Researcher: A helix tyrosine with arginines for neighbours stands out at this site on a PadR family transcriptional regulator. The binder is an antibody Fv, numbered sequentially along each chain.

Target: MDTTQLLKGVLDLAVLAVLKDEDGYGYDILRRLRAAGLDEVGDASVYGTLRRLFQSGFLTTYVVPSEAGPHRKYYSLNAAGRDQLNRSAKVWREFASTMDTLLDDRGTAA

Starting Fv: VH: QVQLVQSGAEVKKPGASVKVSCKAFGYTYTEYLMHWVRQAPGQGLEWVGWIIFDTGETNYAQKFQGRVTMTRDTSISTAYMELSRLRSDDTAVYYCARYDFDEVLEELNSYWGQGTMVTVSS VL: DIQMTQSPSSVSASVGDRVTIACRASQSIDDDLNWYQQRPGKAPQLLIYAADTLASGVPSRFSGSGSGTDFTLTINSLQPEDFATYYCQQTFLSRETFGGGTKLEIK

The predicted pose of the binder on its target:
């Protein structure tokens, strides 16, 4: 299992976490994910994730017109989105703790 | 409407380098990825890498690591791909490509350059 | 590191036929799969993205389906302009990969 497969399981959570701090549009969110160290993320995956989270009712959107390129659709966490972030973060922390326990080979040395 | 125009065909000897340019016409914004894809004669498509146009950050296919360099000049809306230490199996048409996602219409638009033939022969 | 396997490598068909092309990923890519059409001597053109969403201007006789590892491109009622080579591409990872291609030839 490589980091690619791990990323597949957490991209929704990562996008919610980025939007917790500041609203963003797809390209901006991609840059923020890469700055946080998720540099294997592609732009199509970010757009697909945003679409999925919006369709699930976790995001609201607003449009900022642009004369120099595509209009920007900004995504913002709504109350349901913040709740989903908290639940997903808890699930992740519990999963990570379980995996740490399983990978700890000191449980039998004493 | 975006149009990508690439530099002309190149003939190179093994061991040389080639630099292909790709100039974007239409909108003059910098928030996109430029992909490079090649196709050897009679063969399929092969992804070479991409560059984030406004930051200059790159990601390359593993087989090209150490031989490919992608750059851009934002002032003239032009991306570049340089491939060094050429060998005969680098003979291919090299395409630049980008896609723009119109987030309002939720439509993905794909734009491809006309391709640049690079021939490597002794 | 994701391998994309297309089948068949070529197919002969007549105008009006229904053609199905398969693409399989070596690991799950969710729905992050594109389909391209390439006519001889031309650059590729995007047909389908996100596994099943038609790109702008693509006729409704094209459709895509699948998720995870197994994907299908279907052309209903084949037209003369559809004779081309078709490629799938995973876009789940930033290191993207293409399938080997399927050449659609007129019978």
């Amino acid at each position: 299992m490589d980091t690619t497969q791990l990323l597949k399981g957490v991209l929704d959570l990562a996008v919610l976490a980025v939007l917790k701090d500041e609203d963003g549009y797809g390209y901006d969110i991609l840059r923020r994910l890469r700055a946080a160290g998720l540099d294997e993320v592609g732009d199509a995956s970010v757009y697909g994730t945003l679409r999925r989270l919006f369709q699930s009712g976790f995001l609201t959107t607003y449009v900022v017109p642009s004369e120099a390129g595509p209009h920007r659709k900004y995504y913002s966490l709504n109350a349901a989105g913040r709740d989903q972030l908290n639940r997903s973060a808890k699930v992740w922390r519990e999963f990570a703790s379980t995996m740490d326990t399983l990978l700890d080979d000191r449980g039998t040395a004493a | 409407q975006v149009q990508l125009v690439q530099s002309g065909a190149e003939v190179k000897k093994p061991g040389a380098s080639v630099k292909v340019s790709c100039k974007a016409f239409g909108y003059t914004y910098t928030e996109y990825l430029m992909h490079w894809v090649r196709q050897a004669p009679g063969q399929g498509l092969e992804w070479v890498g991409w560059i984030i146009f406004d930051t200059g950050e790159t990601n390359y296919a593993q087989k090209f690591q150490g031989r490919v360099t992608m750059t851009r000049d934002t002032s003239i809306s032009t991306a570049y791909m340089e491939l060094s230490r050429l060998r005969s199996d680098d003979t291919a048409v090299y395409y630049c490509a980008r896609y723009d996602f119109d987030e309002v219409l939720e439509e993905l638009n794909s734009y491809w350059g006309q391709g640049t033939m690079v021939t490597v022969s002794s | 590191d994701i391998q994309m396997t297309q089948s068949p490598s070529s197919v002969s068909a007549s105008v009006g036929d229904r053609v199905t092309i398969a693409c399989r990923a070596s690991q799950s890519i969710d729905d992050d799969l594109n389909w391209y059409q390439q006519r001889p001597g031309k650059a590729p053109q995007l047909l389908i993205y996100a596994a099943d969403t038609l790109a702008s201007g693509v006729p409704s006789r094209f459709s895509g389906s699948g998720s995870g590892t197994d994907f299908t491109l279907t052309i209903n009622s084949l037209q003369p302009e559809d004779f081309a080579t078709y490629y799938c591409q995973q876009t789940f990872l930033s290191r993207e990969t293409f399938g080997g291609g399927t050449k659609l030839e007129i019978k």

How do they meet?

Modeller: Every structure and binding effect here is computed rather than measured. That tyrosine, target Tyr27, lies against VH Glu31, Leu33 and Asp54, while VH carboxylates pair with target Arg31, Arg34 and Arg72. CDR-H3 reaches target Tyr47 and Lys73, and VL covers target Thr4, Lys8, Glu40 and Ser45.

Researcher: What does VL T91S do in CDR-L3?

Modeller: Computed binding holds level, so the start remains the running best. Threonine grazes target Ala44 and Ser45. Serine hydrogen-bonds to Ser45 through its own backbone, with no evident benefit.

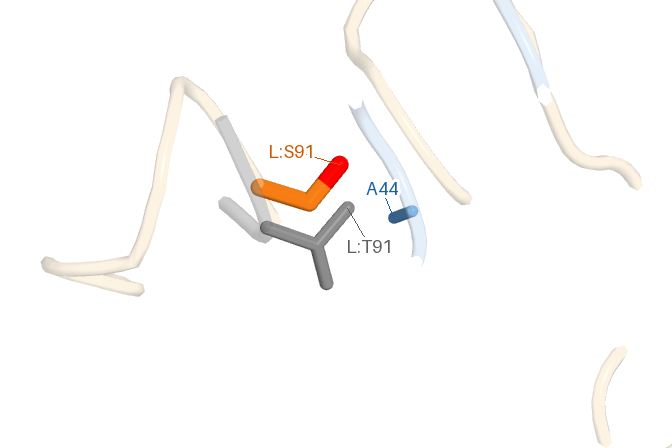
VL T91S beside target Ala44, with old side chains gray, new ones orange and target residues blue in all close-ups. Dashes in these pictures mark polar contacts in a single prediction; the discussion ignores those that don't recur across predictions.

Researcher: And VL D32V with VL S94T?

Modeller: Computed binding goes up, making this mutant the running best. In CDR-L1, VL Val32 trades a hydrogen bond to target Ser45 for packing against Ala44. In CDR-L3, VL Thr94 keeps the backbone-to-backbone bond with target Glu40, loses serine's additional bond and touches target Val41. Nonpolar contact may suit these small hydrophobic residues, though neither swap is isolated.

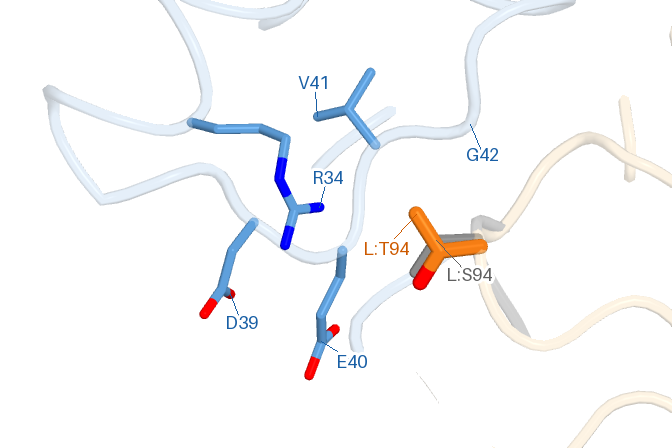
VL S94T with target Arg34 and Asp39 through Gly42.

Researcher: What about VH Y29L with VL T91G?

Modeller: Computed binding goes down. In CDR-H1, VH Tyr29 rests on the target's Ala68–Pro70 loop, where leucine finds no lasting contact. VL Gly91 still only skims the target, and VH Glu103 loses target Gly26 and Tyr47. Glycine may loosen CDR-L3, but either swap could be responsible.

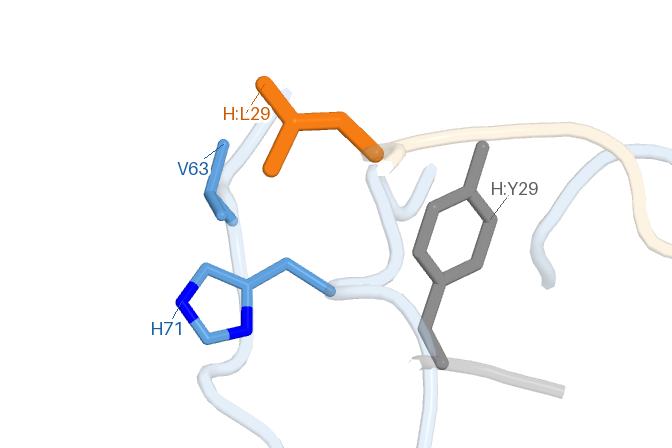
VH Y29L with target Val63 and His71, the old binder overlaid on the new pose.

Researcher: How does VH D100F fare in CDR-H3?

Modeller: It sends computed binding up and joins the running best. Aspartate has no stable partner, whereas phenylalanine lies against target Pro70. Aromatic faces pack well on proline rings, which plausibly explains the gain. VL Glu96 also ceases to sit near the like-charged target Asp43.

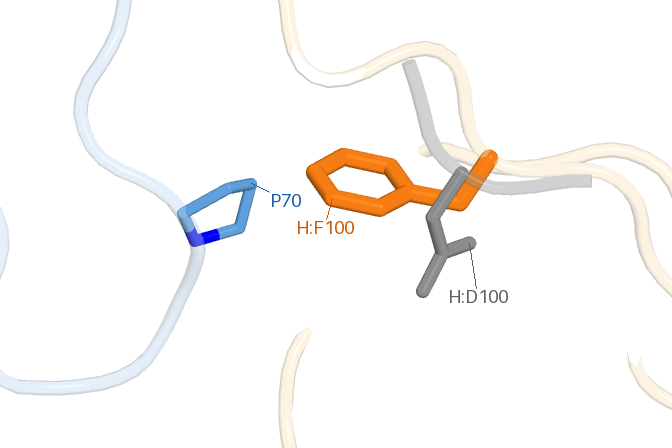
VH D100F beside target Pro70.

Researcher: Suppose VL V32Y comes with VL T91I.

Modeller: Computed binding goes down sharply. The running best has VL Val32 against target Ala44 and VL Thr91 close by. Larger side chains might crowd that spot, but the mutant has no reliable placement to confirm it.

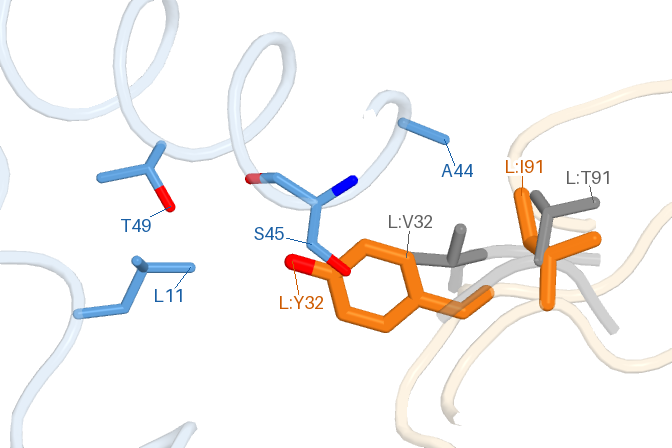
VL V32Y and T91I overlaid on the earlier pose, near target Leu11, Ala44, Ser45 and Thr49.

Researcher: What happens with VH E103D?

Modeller: Computed binding goes a long way down. This CDR-H3 glutamate hydrogen-bonds to target Tyr75 and the Gly26 backbone, packs against Tyr47 and Lys73, and bonds to Lys73 through its own backbone. Aspartate merely brushes target Pro70 and His71. It has the same charge but is one methylene shorter, so reach appears to matter.

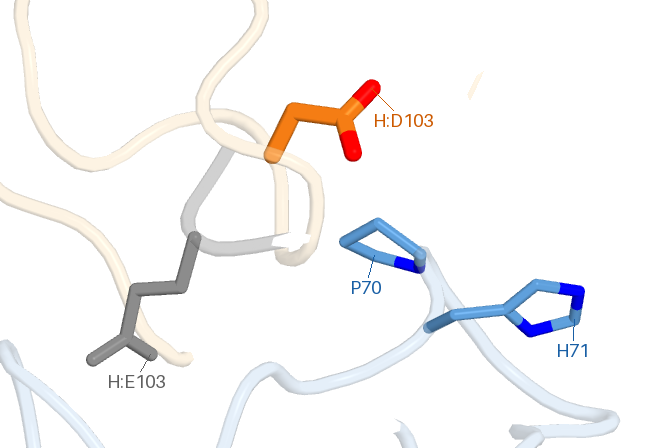
VH E103D with target Pro70 and His71, the old binder overlaid on the new pose.

Researcher: And VH I52T plus VL Q27L?

Modeller: Computed binding goes up, and both swaps carry forward. In CDR-H2, either residue at VH 52 only grazes target Tyr27 and Arg34. In CDR-L1, glutamine touches target Asp2 and hydrogen-bonds to Thr4, while leucine packs against Thr4, perhaps favoring its methyl group. VH Glu31 and Asp54 gain salt bridges to target Arg31, VL Leu93 gains contact with target Thr4, and VL Asp30 stops packing against target Lys8. The credit cannot be divided.

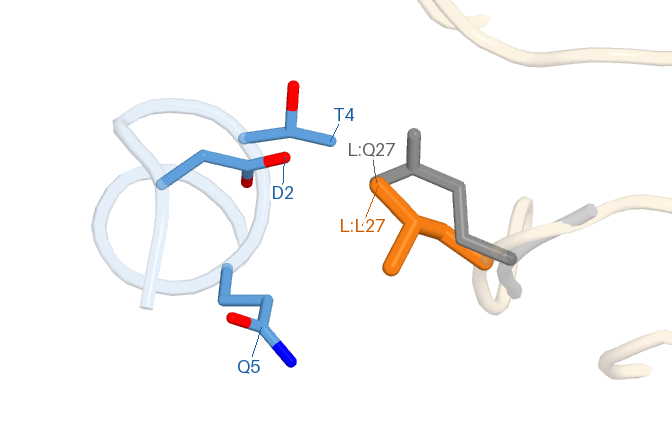
VL Q27L with target Asp2, Thr4 and Gln5.

Researcher: What about VL L27I?

Modeller: Computed binding is about unchanged, and leucine stays. Both isomers lie against target Thr4, suggesting that branching matters little here.

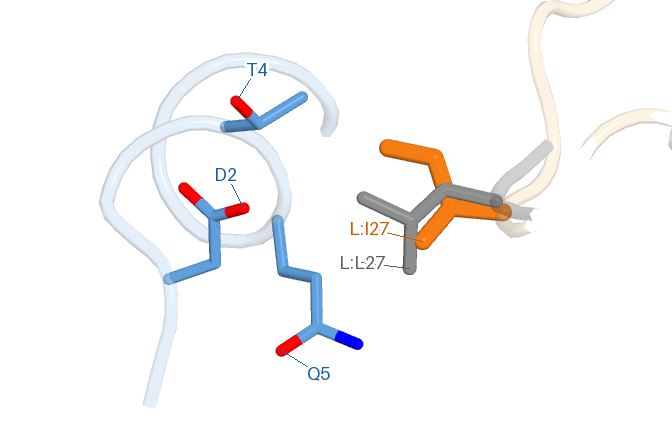
VL L27I with target Asp2, Thr4 and Gln5.

Researcher: How about VH E31I with VL T91Y?

Modeller: Down goes computed binding, steeply, and no dependable pose emerges. In CDR-H1, VH Glu31 hydrogen-bonds to target Tyr25 and pairs with Arg31 and Arg72, which isoleucine's side chain cannot do. Tyrosine may also be too bulky where VL Thr91 skims target Ala44. Either could explain the loss.

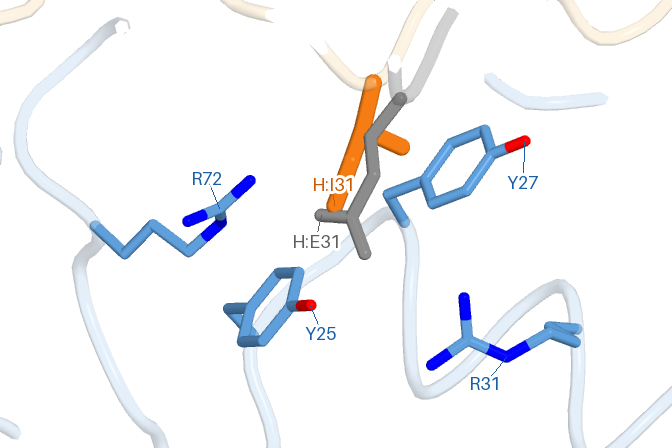
VH E31I overlaid on the earlier pose, among target Tyr25, Tyr27, Arg31 and Arg72.

Researcher: What follows from VH Y29S with VH E103R?

Modeller: This mutant takes computed binding far down. Serine gives up the packing against target Gly69 and Pro70. Arginine loses target Gly26 and Tyr47 and hardly reaches Lys73. A positive charge near that lysine is plausibly unwelcome, although the swaps come together.

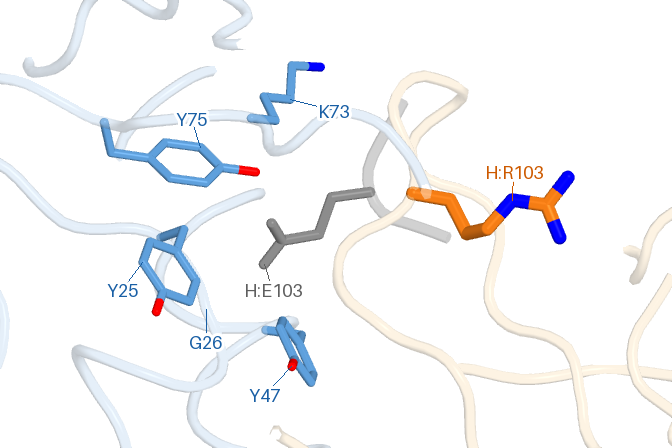
VH E103R among target Tyr25, Gly26, Tyr47, Lys73 and Tyr75.

Researcher: And VH Y29G alone?

Modeller: Computed binding scarcely moves, and the running best stands. Glycine leaves target Gly69 and Pro70 and just brushes Ala68. The tyrosine's packing therefore looks dispensable, which points toward arginine as the previous mutant's problem.

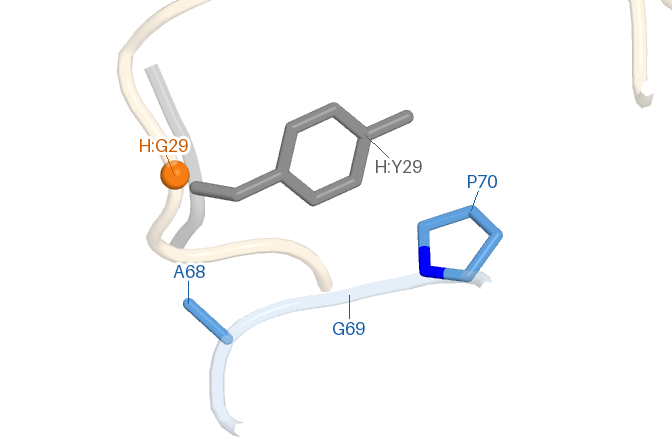
VH Y29G beside target Ala68, Gly69 and Pro70.

Researcher: What if VH Y29L accompanies VH Y32F?

Modeller: Computed binding stays level, and neither is kept. Here leucine preserves the packing against target Gly69 and Pro70, while VH 32 grazes target Tyr27 with or without its hydroxyl. That casts suspicion on VL T91G in the earlier pairing, though the background differs.

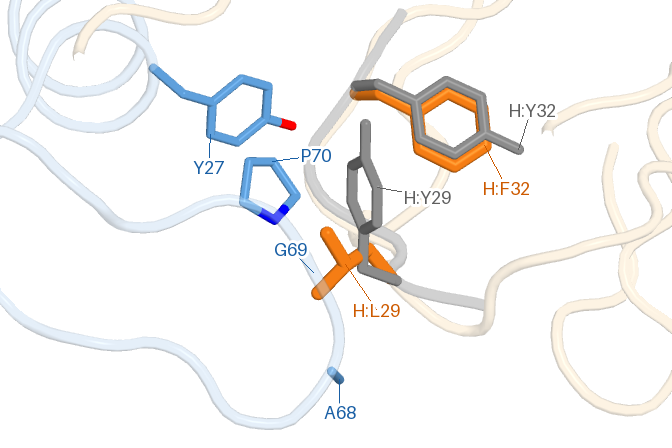
VH Y29L and Y32F with target Tyr27 and Ala68 through Pro70.

Researcher: How do VH E103W and VL S28Y fare?

Modeller: They leave computed binding about where it is, so the running best remains. Tryptophan replaces glutamate's hydrogen bonds with broad packing against target Gly26, Tyr47, Leu50, Lys73 and Tyr75. In CDR-L1, tyrosine loses serine's hydrogen bond to target Lys8 but lies against Lys8 and Thr4, its backbone bonding to the latter. Packing may compensate for lost polar bonds, or one swap may offset the other.

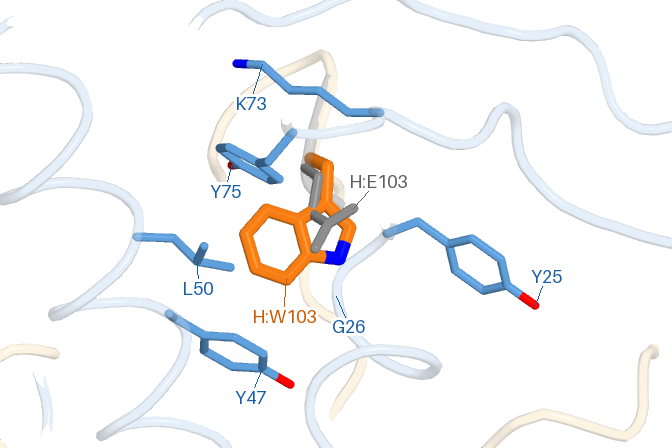
VH E103W among target Gly26, Tyr47, Leu50, Lys73 and Tyr75.

Researcher: And VH T52D with VL T91V?

Modeller: Computed binding holds steady, and neither carries forward. Aspartate turns a glancing contact into a hydrogen bond to target Tyr27 and a salt bridge to Arg34, while valine settles against target Ala44. However, VH Asp54 loses target Tyr27 and VH Glu31 loses target Arg31, so gains and losses may cancel.

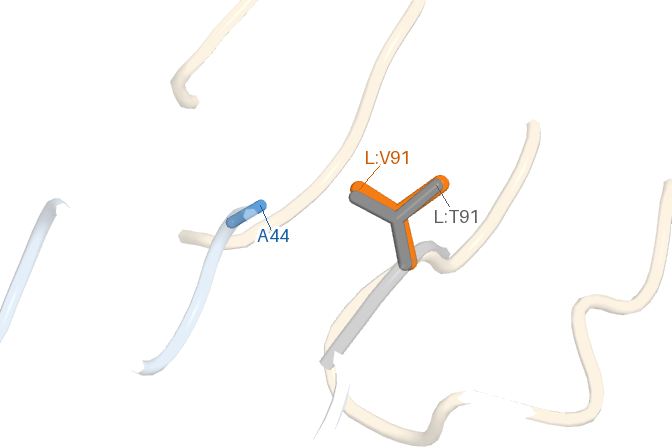
VL T91V beside target Ala44.

Researcher: What about VH L33Y with VL L93N?

Modeller: Computed binding goes down heavily. VH Leu33 only skims target Asp43, whereas tyrosine packs against target Tyr27, Leu30 and Asp43 and hydrogen-bonds to Arg34. VL Asn93 exchanges packing against target Thr4 for a hydrogen bond. Meanwhile VH Glu31 and Glu57 lose their salt bridges to target Arg31 and Arg34, respectively. The new contacts may displace more valuable ones.

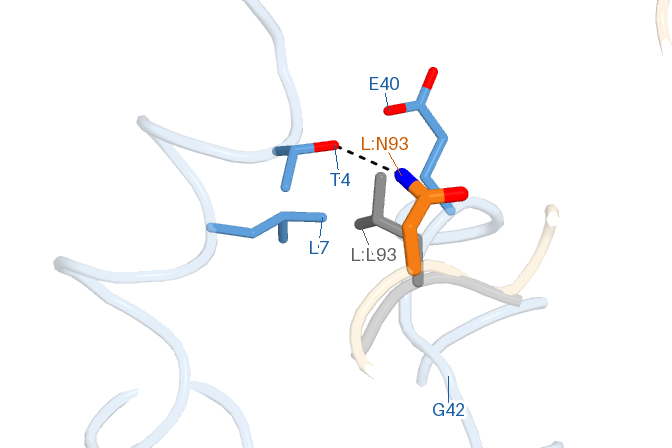
VL L93N with target Thr4, Leu7, Glu40 and Gly42.

Researcher: And VH W50D with VL T94Y?

Modeller: Computed binding goes down by a wide margin. In CDR-H2, tryptophan lies against target Arg34, but aspartate finds no steady partner despite its complementary charge. VH Asp54 and Glu57 also lose their arginine salt bridges. VL Tyr94 keeps the backbone bond to target Glu40 and adds contact with Asp39. Losing the tryptophan thus seems the likelier cause, though it is not isolated.

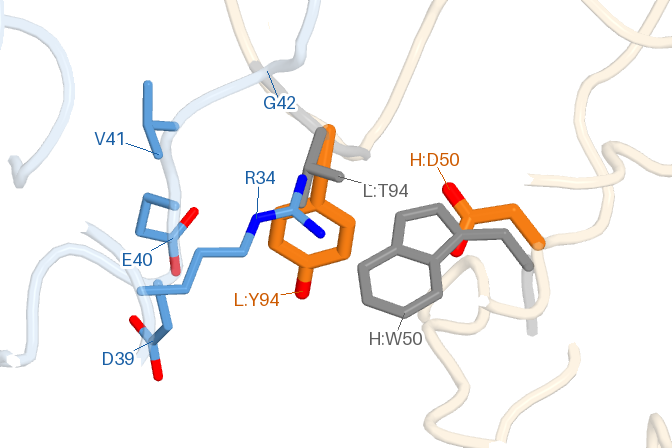
VL T94Y and VH W50D with target Arg34 and Asp39 through Gly42.

Researcher: Which design ranks highest overall?

Modeller: The one carrying VH I52T and D100F with VL Q27L, D32V and S94T. Its computed binding is far above the start's, and its interface is confidently predicted.

Its sequence: VH: QVQLVQSGAEVKKPGASVKVSCKAFGYTYTEYLMHWVRQAPGQGLEWVGWITFDTGETNYAQKFQGRVTMTRDTSISTAYMELSRLRSDDTAVYYCARYFFDEVLEELNSYWGQGTMVTVSS VL: DIQMTQSPSSVSASVGDRVTIACRASLSIDDVLNWYQQRPGKAPQLLIYAADTLASGVPSRFSGSGSGTDFTLTINSLQPEDFATYYCQQTFLTRETFGGGTKLEIK

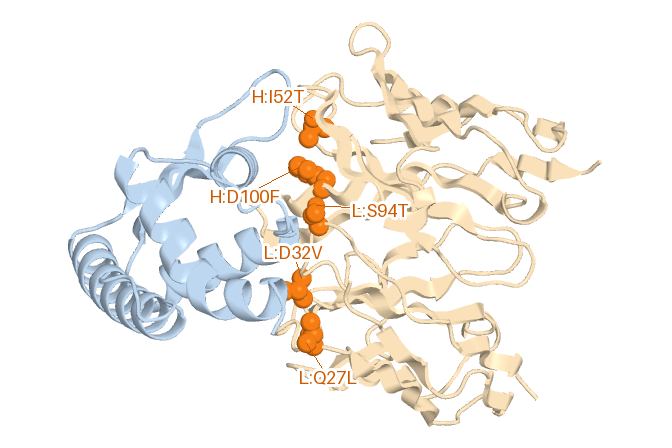
The whole complex, with the target pale blue, the binder pale orange and side chains that differ from the start as orange spheres.

Researcher: What does this target want from a binder?

Modeller: The predictions favor acidic residues at VH 31, 54 and 57 facing the target's arginines, with tryptophan at VH 50 against Arg34. In CDR-H3, they favor an aromatic at VH 100 for target Pro70, alongside VH Phe101 on target Tyr47. VH 103 appears to need reach without positive charge: glutamate serves, and tryptophan may too.

In VL, the favored combination has aliphatic residues at 27 and 93 against target Thr4, valine at 32 against target Ala44, and threonine at 94 pairing backbones with target Glu40. Much of that evidence comes from paired swaps. VH 29 is permissive, and VL 91 accepts serine, threonine and probably valine.

The predictions argue against shortening VH Glu103 and, less certainly, against bulk around target Ala44, glycine at VL 91, or new contacts that cost the salt bridges to both target Arg31 and Arg34.